Design review of a minibinder against a pyruvate kinase C-terminal domain-containing protein

The target was a bacterial pyruvate kinase C-terminal domain-containing protein.

Target sequence: MITFENPGEGNTKEAVELAVKHSKDLGITDYVVASNTGKTIYELLELVDPQKINIVCVKHHVGYKEPGLDEMSKEVSRDLEDRGVKLLTTTHLFANVERAITNNFGGLYPGGIVSATLRCFGQGVKVCFEISTMAQDAGMIPYGKDVIAIGGTARGADSAVVINPAHAKDFFKTNLKEIICKPRN

Starting binder sequence: GGFNSPEELSQNEVYMLIRAARDVDRAERRGEEFNLDDFLYEEDDADVDPSFLKALYDSGLLEDFAKFMRMAMDVMGIKSFDEFLEYVRRQ

A model of the two together, with the target as the first chain:
């Protein structure tokens, strides 16, 4: 496991490079990557061929920042799709109807407890669990196989894992195989 | 690529959850059943409302959480829940 001194987007290039090296060493051909604007995906595309490697870009849901706003431009979305990248834009695993219940009524519920527990291992590692589960439920990765997940803190990437994600309904069957890199803290 | 959300648990709630997971793991290793009431009696922290932990126990998920923590700890090279508590405290 490689650790970074600080979290955040300054680690994006190195996190992607480490993930690609690991995927080649392990023969892994599926990537799930959190990217709101496409920057992390473009770093990945410099190193892998999307005609040979399955790449799922998990975006913020529409309305994450402002109601009705898609944070990725239409131009970037079209370019990524033309290159063979799958785009996933949907409800976040841990920011769904349960969030609405908490916002309106208060309280702690099992979904929020799962999210907080995962953040104990790092925000970017939590994102890796979240996006790989979302991609599984979207049918964008093969079931029962290890994938590379790349996530971060706020923006960019600072974490990469080898993970065998379950479906959301079977979340506790998820098998984290390896943390390739993460921030030290 | 962050998927930020509001904090769901305070730090003291996280510590209580990790201690509960430790005791669940310990009970499993001894072939014993975890008893939530005994845990709450012994883990007297006046600053923490244990209702979240009771909810997790009542939903039947507390053992799943303990197993999940153990899996992630093993991947991180953290050898005990006490070491994991120290790791989380330094965050």
């Amino acid at each position: 496991m490689i650790t970074f001194e600080n979290p955040g987007e300054g680690n994006t290039k190195e996190a992607v490079e480490l993930a690609v090296k690991h995927s080649k060493d392990l023969g892994i051909t599926d990537y799930v990557v959190a990217s709101n604007t496409g920057k992390t995906i473009y770093e990945l595309l410099e190193l892998v061929d999307p005609q040979k490697i399955n790449i799922v870009c998990v975006k913020h849901h529409v309305g994450y920042k402002e109601p009705g706003l898609d944070e990725m431009s239409k131009e970037v979305s079209r370019d990524l799709e033309d290159r063979g990248v799958k785009l996933l834009t949907t409800t976040h695993l841990f920011a769904n109807v349960e969030r609405a219940i908490t916002n309106n009524f208060g309280g702690l519920y099992p979904g929020g407890i799962v999210s907080a527990t995962l953040r104990c291992f790092g925000q970017g590692v939590k994102v890796c669990f979240e996006i790989s589960t979302m991609a599984q439920d979207a049918g964008m990765i093969p079931y029962g196989k290890d994938v590379i997940a790349i996530g971060g803190t706020a923006r960019g990437a600072d974490s990469a894992v080898v993970i065998n994600p379950a479906h959301a309904k079977d979340f506790f069957k998820t098998n984290l195989k390896e943390i390739i890199c993460k921030p030290r803290n | 690529g962050g998927f930020n959300s509001p904090e769901e648990l305070s730090q003291n709630e996280v510590y209580m959850l990790i201690r509960a997971a430790r005791d669940v793991d310990r009970a499993e290793r001894r072939g014993e059943e975890f008893n939530l009431d005994d845990f709450l009696y012994e883990e007297d922290d006046a600053d923490v409302d244990p209702s979240f932990l009771k909810a997790l126990y009542d939903s039947g998920l507390l053992e799943d959480f303990a197993k999940f923590m153990r899996m992630a700890m093993d991947v991180m090279g953290i050898k005990s829940f006490d070491e994991f508590l120290e790791y989380v405290r330094r965050q």

All structures and binding effects described here came from computation, not from measurement.

Trial 1 gave the binder N4M and E8V, which together were predicted to match the starting design in binding. Binder Met4 traded a hydrogen bond to target Gln123 for packing against Gln123 and Ala154. Binder Val8 gave up a salt bridge to target Arg119 and reached Leu108, while binder Ser5 picked up a hydrogen bond to that arginine. Gains and losses may have cancelled, and neither change was kept.

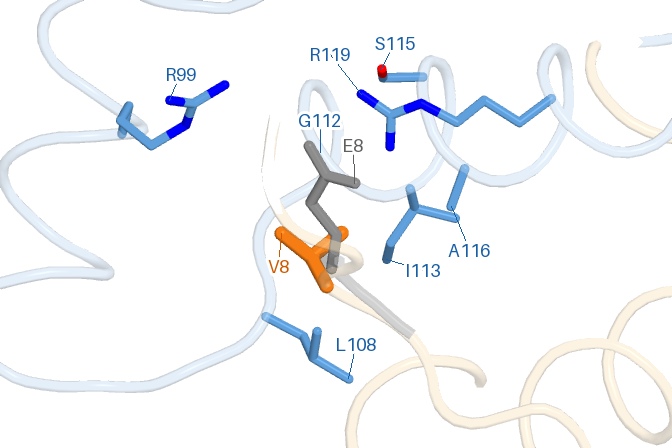
E8V near target Leu108, Gly112 and Arg119, with the old side chain in gray, the new one in orange and target residues in blue. Here and below, any dashes link polar atoms that lie close in one sampled model; the text counts only contacts that most of the models share.

Trial 2 combined F84Y and Q91M, and of the two designs, the starting one was the better predicted binder by far. Binder Phe84 had rested against target Phe121, and binder Gln91 against target Asn185. The variant could not be placed reliably, so its contacts offered no explanation.

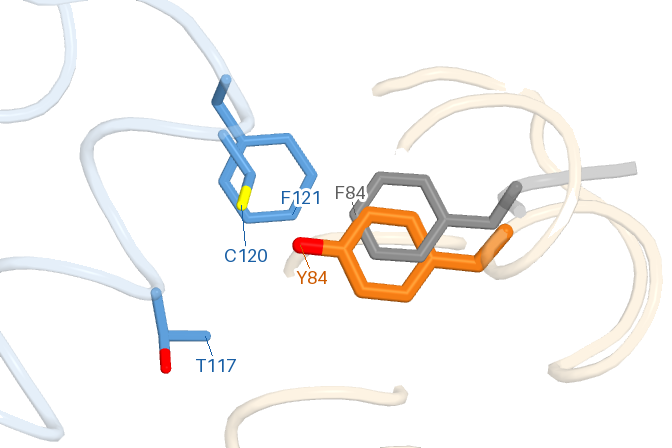
F84Y beside target Thr117, Cys120 and Phe121.

Trial 3, G2S, was expected to leave the complex about as strong as before. Binder Ser2 preserved the backbone hydrogen bonds to target His60 and Ala154. Its side chain added packing and a hydrogen bond to that alanine, without evident benefit, and glycine stayed.

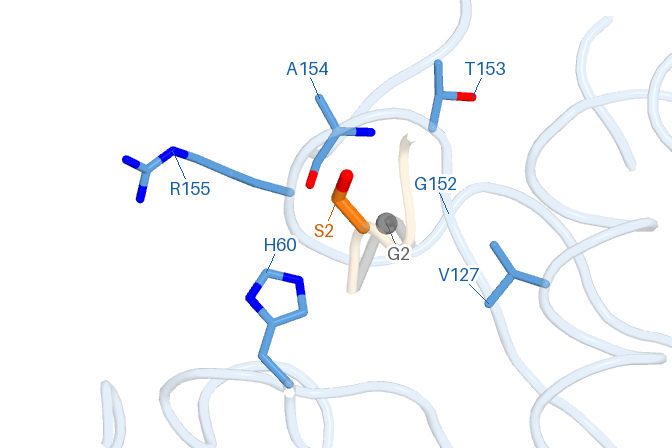
G2S near target His60 and Ala154.

In trial 4, the modelled A72L variant bound far more favorably than the starting design. Ala72, on the binder's fourth helix, had contacted only target Phe121, whereas leucine also reached Phe129. The larger nonpolar side chain probably filled space between these aromatic rings and shielded them from water. This became the best design so far.

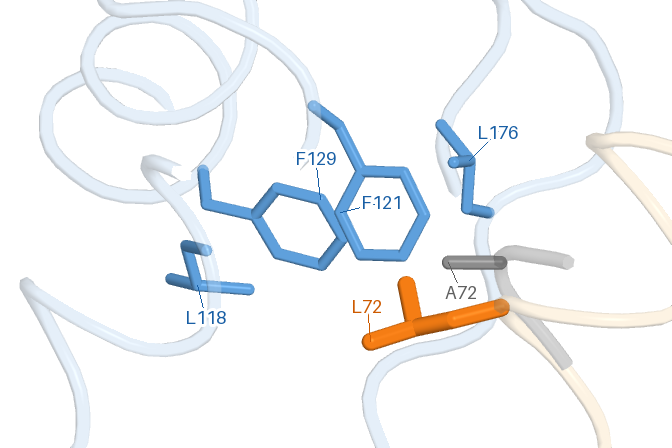
A72L among target Leu118, Phe121, Phe129 and Leu176.

Trial 5 introduced F3R, which roughly matched the best design so far in predicted binding and was not kept. Phe3, in the binder's N-terminal loop, had occupied a pocket including target Val58, His60, His92, Val127 and Ile131. Arginine found no lasting partner, and the binder shifted. The contacts did not explain why leaving this pocket cost so little.

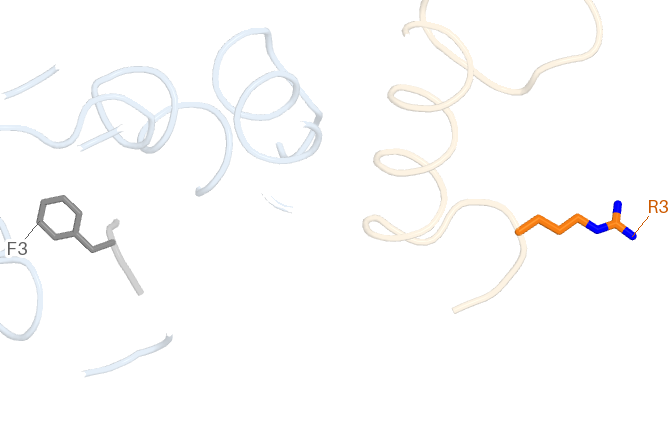
F3R with the old binder laid onto the new pose and no target residue near enough to draw.

Trial 6 set F68L against the best design so far, and the variant was the better predicted binder. On the binder's fourth helix, Phe68 had touched target Leu118, Phe129, Phe171 and Phe172, while leucine retained only Leu118. The binder's N-terminal loop meanwhile gained backbone hydrogen bonds to target Tyr64 and Gly156. A smaller residue one turn from binder Leu72 may have eased crowding. F68L was carried forward with A72L.

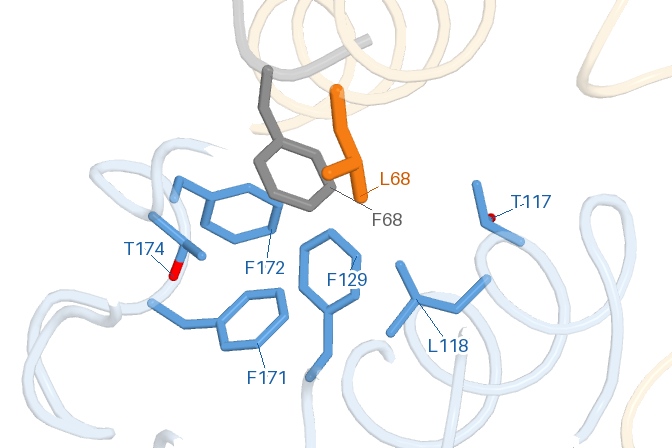
F68L near target Leu118, Phe129, Phe171 and Phe172.

Trial 7, D64E, was expected to make little difference to the strength of the complex. Either acidic side chain lay against target Phe172 from the binder's fourth helix. The extra length brought no new partner, and aspartate stayed.

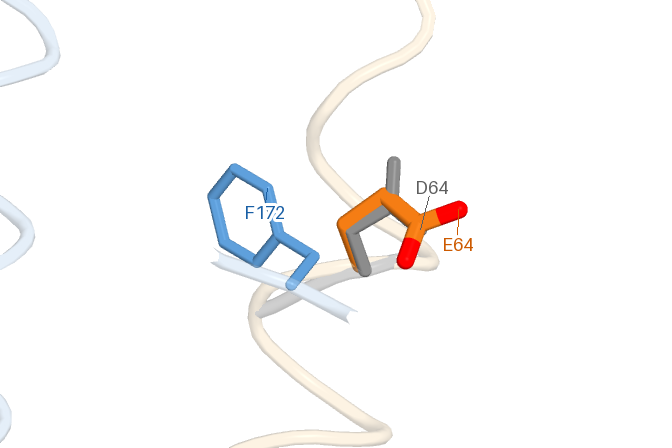
D64E beside target Phe172.

In trial 8, the M69F variant was computed to bind less favorably than the best design so far. Binder Met69 had met target Thr117, and phenylalanine added Phe121, but binder Ser5 lost its hydrogen bond to target Arg119. A rigid ring may have fitted this part of the fourth helix less well than flexible methionine, disturbing contacts elsewhere.

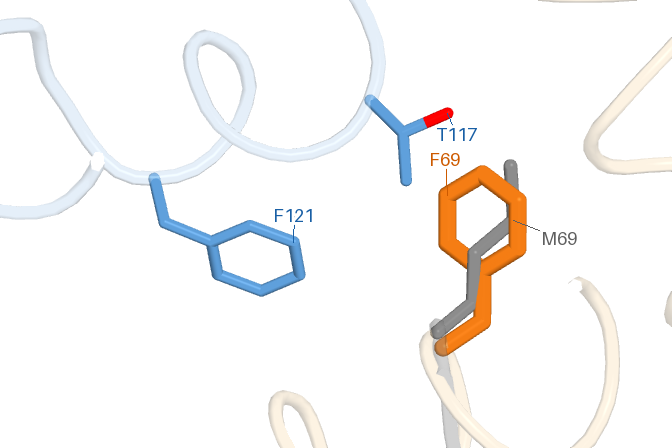
M69F beside target Thr117 and Phe121.

Trial 9 paired F3L with M69F, and this binder was predicted to underperform the best design so far. Binder Leu3 sat outside the pocket, only grazing target Gln123 and Lys126, while binder Phe69 contacted just target Thr117. Since M69F had been unfavorable alone, the loss could not be pinned on F3L.

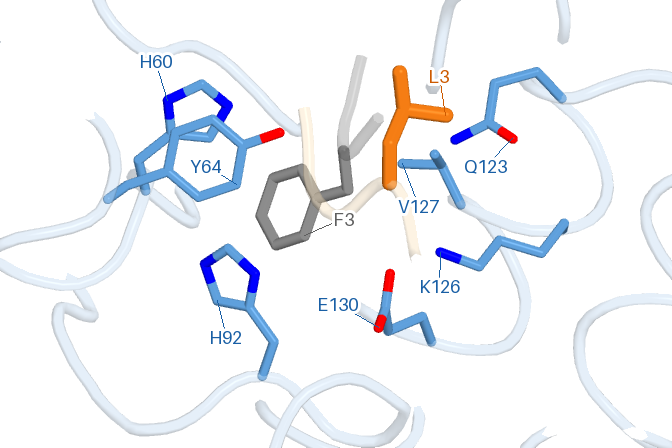
F3L near target His60, Gln123 and Lys126.

Trial 10 combined F3L and F52W, and neither this variant nor the best design so far was the clearly better predicted binder. This time binder Leu3 stayed in the pocket against target His60, His92, Val127 and Ile131. Trp52, on the binder's third helix, held target Leu108 but lost Ile113. The pair seemed tolerated but was not kept.

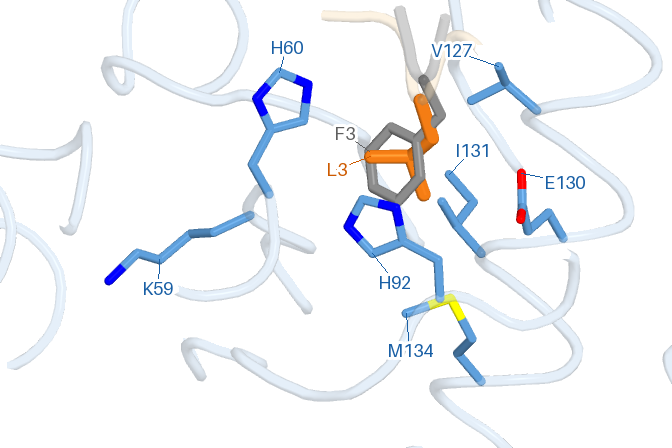
F3L among target His60, His92, Val127 and Ile131.

Trial 11, L17N, was expected to weaken the complex greatly. Leu17, on the binder's first helix, had only brushed target Ile113 and Thr117. Asparagine made no persistent contact, the binder moved, and its Leu9 lost target Ile113. The leucine may have supported the binder's own nonpolar packing, a role that a polar amide would fill poorly.

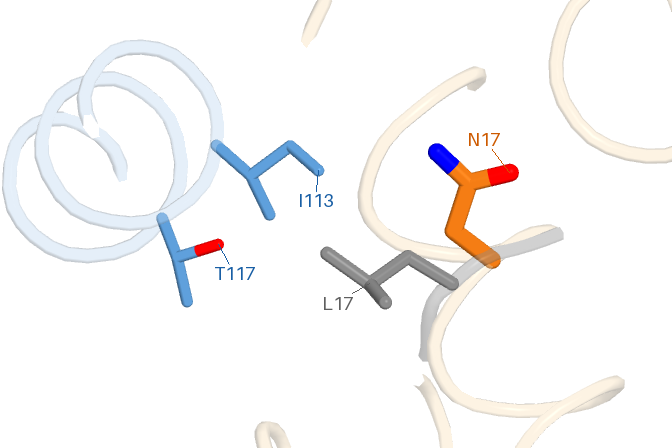
L17N near target Ile113 and Thr117.

In trial 12, the modelled variant with L17F and M71Q bound far less favorably than the best design so far. Binder Phe17 settled against target Ile113. Gln71, on the binder's fourth helix, gained a hydrogen bond to the backbone of target Leu176 but lost methionine's contacts with Phe129 and Thr174. The salt bridge from binder Glu8 to target Arg119 also disappeared. This trial alone could not separate the two changes.

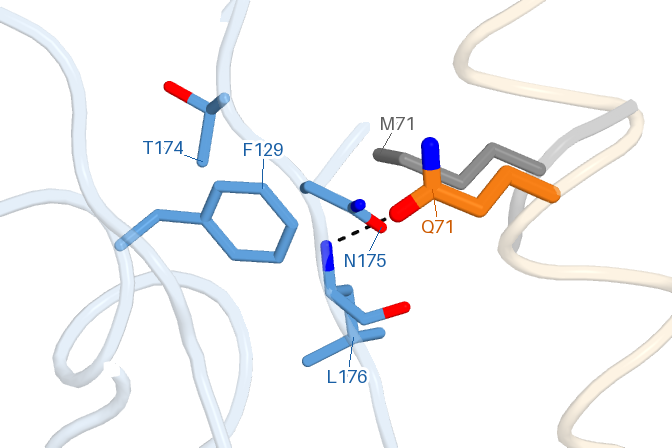
M71Q near target Phe129, Thr174, Asn175 and Leu176.

Trial 13 introduced F84V, which fell short of the best design so far in predicted binding. Phe84, on the binder's fifth helix, had covered target Cys120 and Phe121, whereas valine reached only Phe121. Valine may have been too short, and its branching close to the backbone generally suits helices poorly.

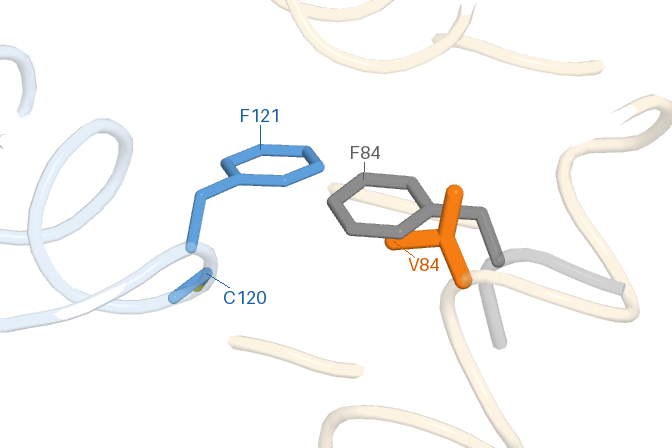
F84V beside target Cys120 and Phe121.

Trial 14 tested L17F alone, and the better predicted binder was the best design so far. The ring pressed against target Ile113, but binder Leu9 lost that residue, and binder Leu56 and Leu61 lost target Pro110. Its bulk may have displaced these neighbors. The loss was smaller than in trial 12, suggesting that M71Q had done additional harm there.

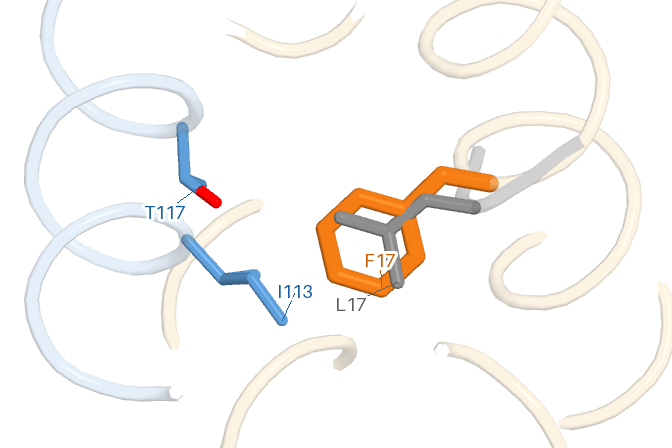
L17F near target Ile113 and Thr117.

Trial 15, E13P, was expected to leave the complex much weaker. Binder Glu13 had made glancing contact with target Leu108, and proline only skimmed Ile113. The binder shifted, and its N-terminal loop lost backbone hydrogen bonds to target Tyr64, Ala154 and Gly156. Proline restricts the backbone and lacks an amide hydrogen, so it may have distorted the first helix and the preceding loop.

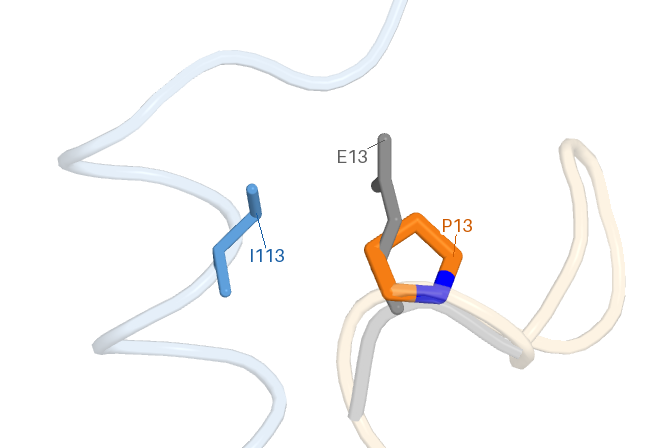
E13P near target Ile113, with the old binder laid onto the new pose.

In trial 16, the variant with V14M and F84L was computed to bind more favorably than the best design so far. Val14, on the binder's first helix, had scarcely reached target Cys120, while methionine lay against both Ala116 and Cys120. Binder Leu84 kept target Phe121 and gave up Cys120. Methionine may have covered surface that the smaller leucine vacated, but neither change was tested alone. Both were kept.

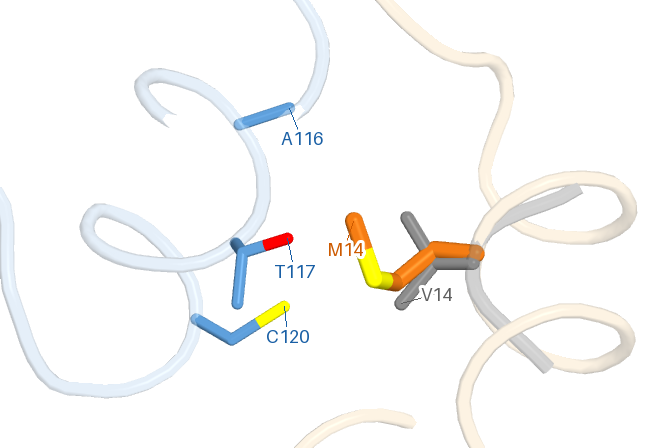
V14M near target Ala116, Thr117 and Cys120.

The best design overall carried V14M, F68L, A72L and F84L, and was predicted to bind far better than the starting design, with a confidently modelled interface.

Final binder sequence: GGFNSPEELSQNEMYMLIRAARDVDRAERRGEEFNLDDFLYEEDDADVDPSFLKALYDSGLLEDFAKLMRMLMDVMGIKSFDELLEYVRRQ

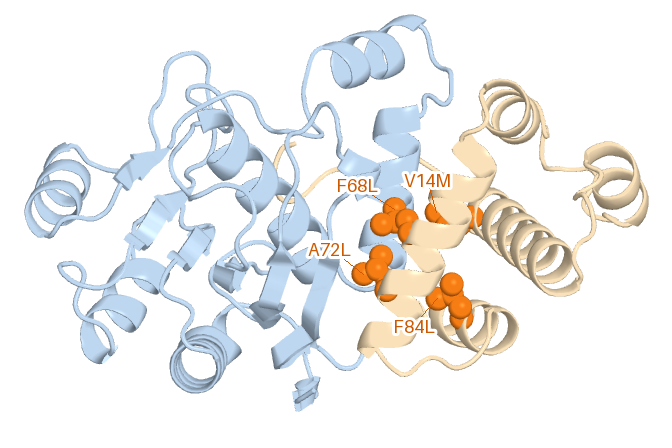
The final complex, with the target in pale blue, the binder in pale orange and side chains that differ from the start as orange spheres.

The predictions favored well-sized nonpolar side chains over the target surface running from Ile113 to Phe121 and across Phe129, Phe172, Leu176 and Ile179. The binder's fourth helix carried much of this interface through Phe65, Met69, Met71, Leu72, Val75 and Met76. Its clearest preference was leucine over alanine at position 72, with leucine at 68 and methionine at 69 each preferred to phenylalanine. Methionine probably suited 71 better than glutamine. Binder Met14 and Leu84 were favored as a pair around target Cys120 and Phe121.

Binder Phe3 filled a pocket and binder Glu8 paired with target Arg119, yet the N-terminal loop tolerated several changes, as did position 64. The predictions argued against proline at binder position 13, asparagine or phenylalanine at 17, valine at 84, and F84Y together with Q91M. They favored fit over added bulk or contact, along with care at first-helix positions that hardly met the target but may have held the binder in shape.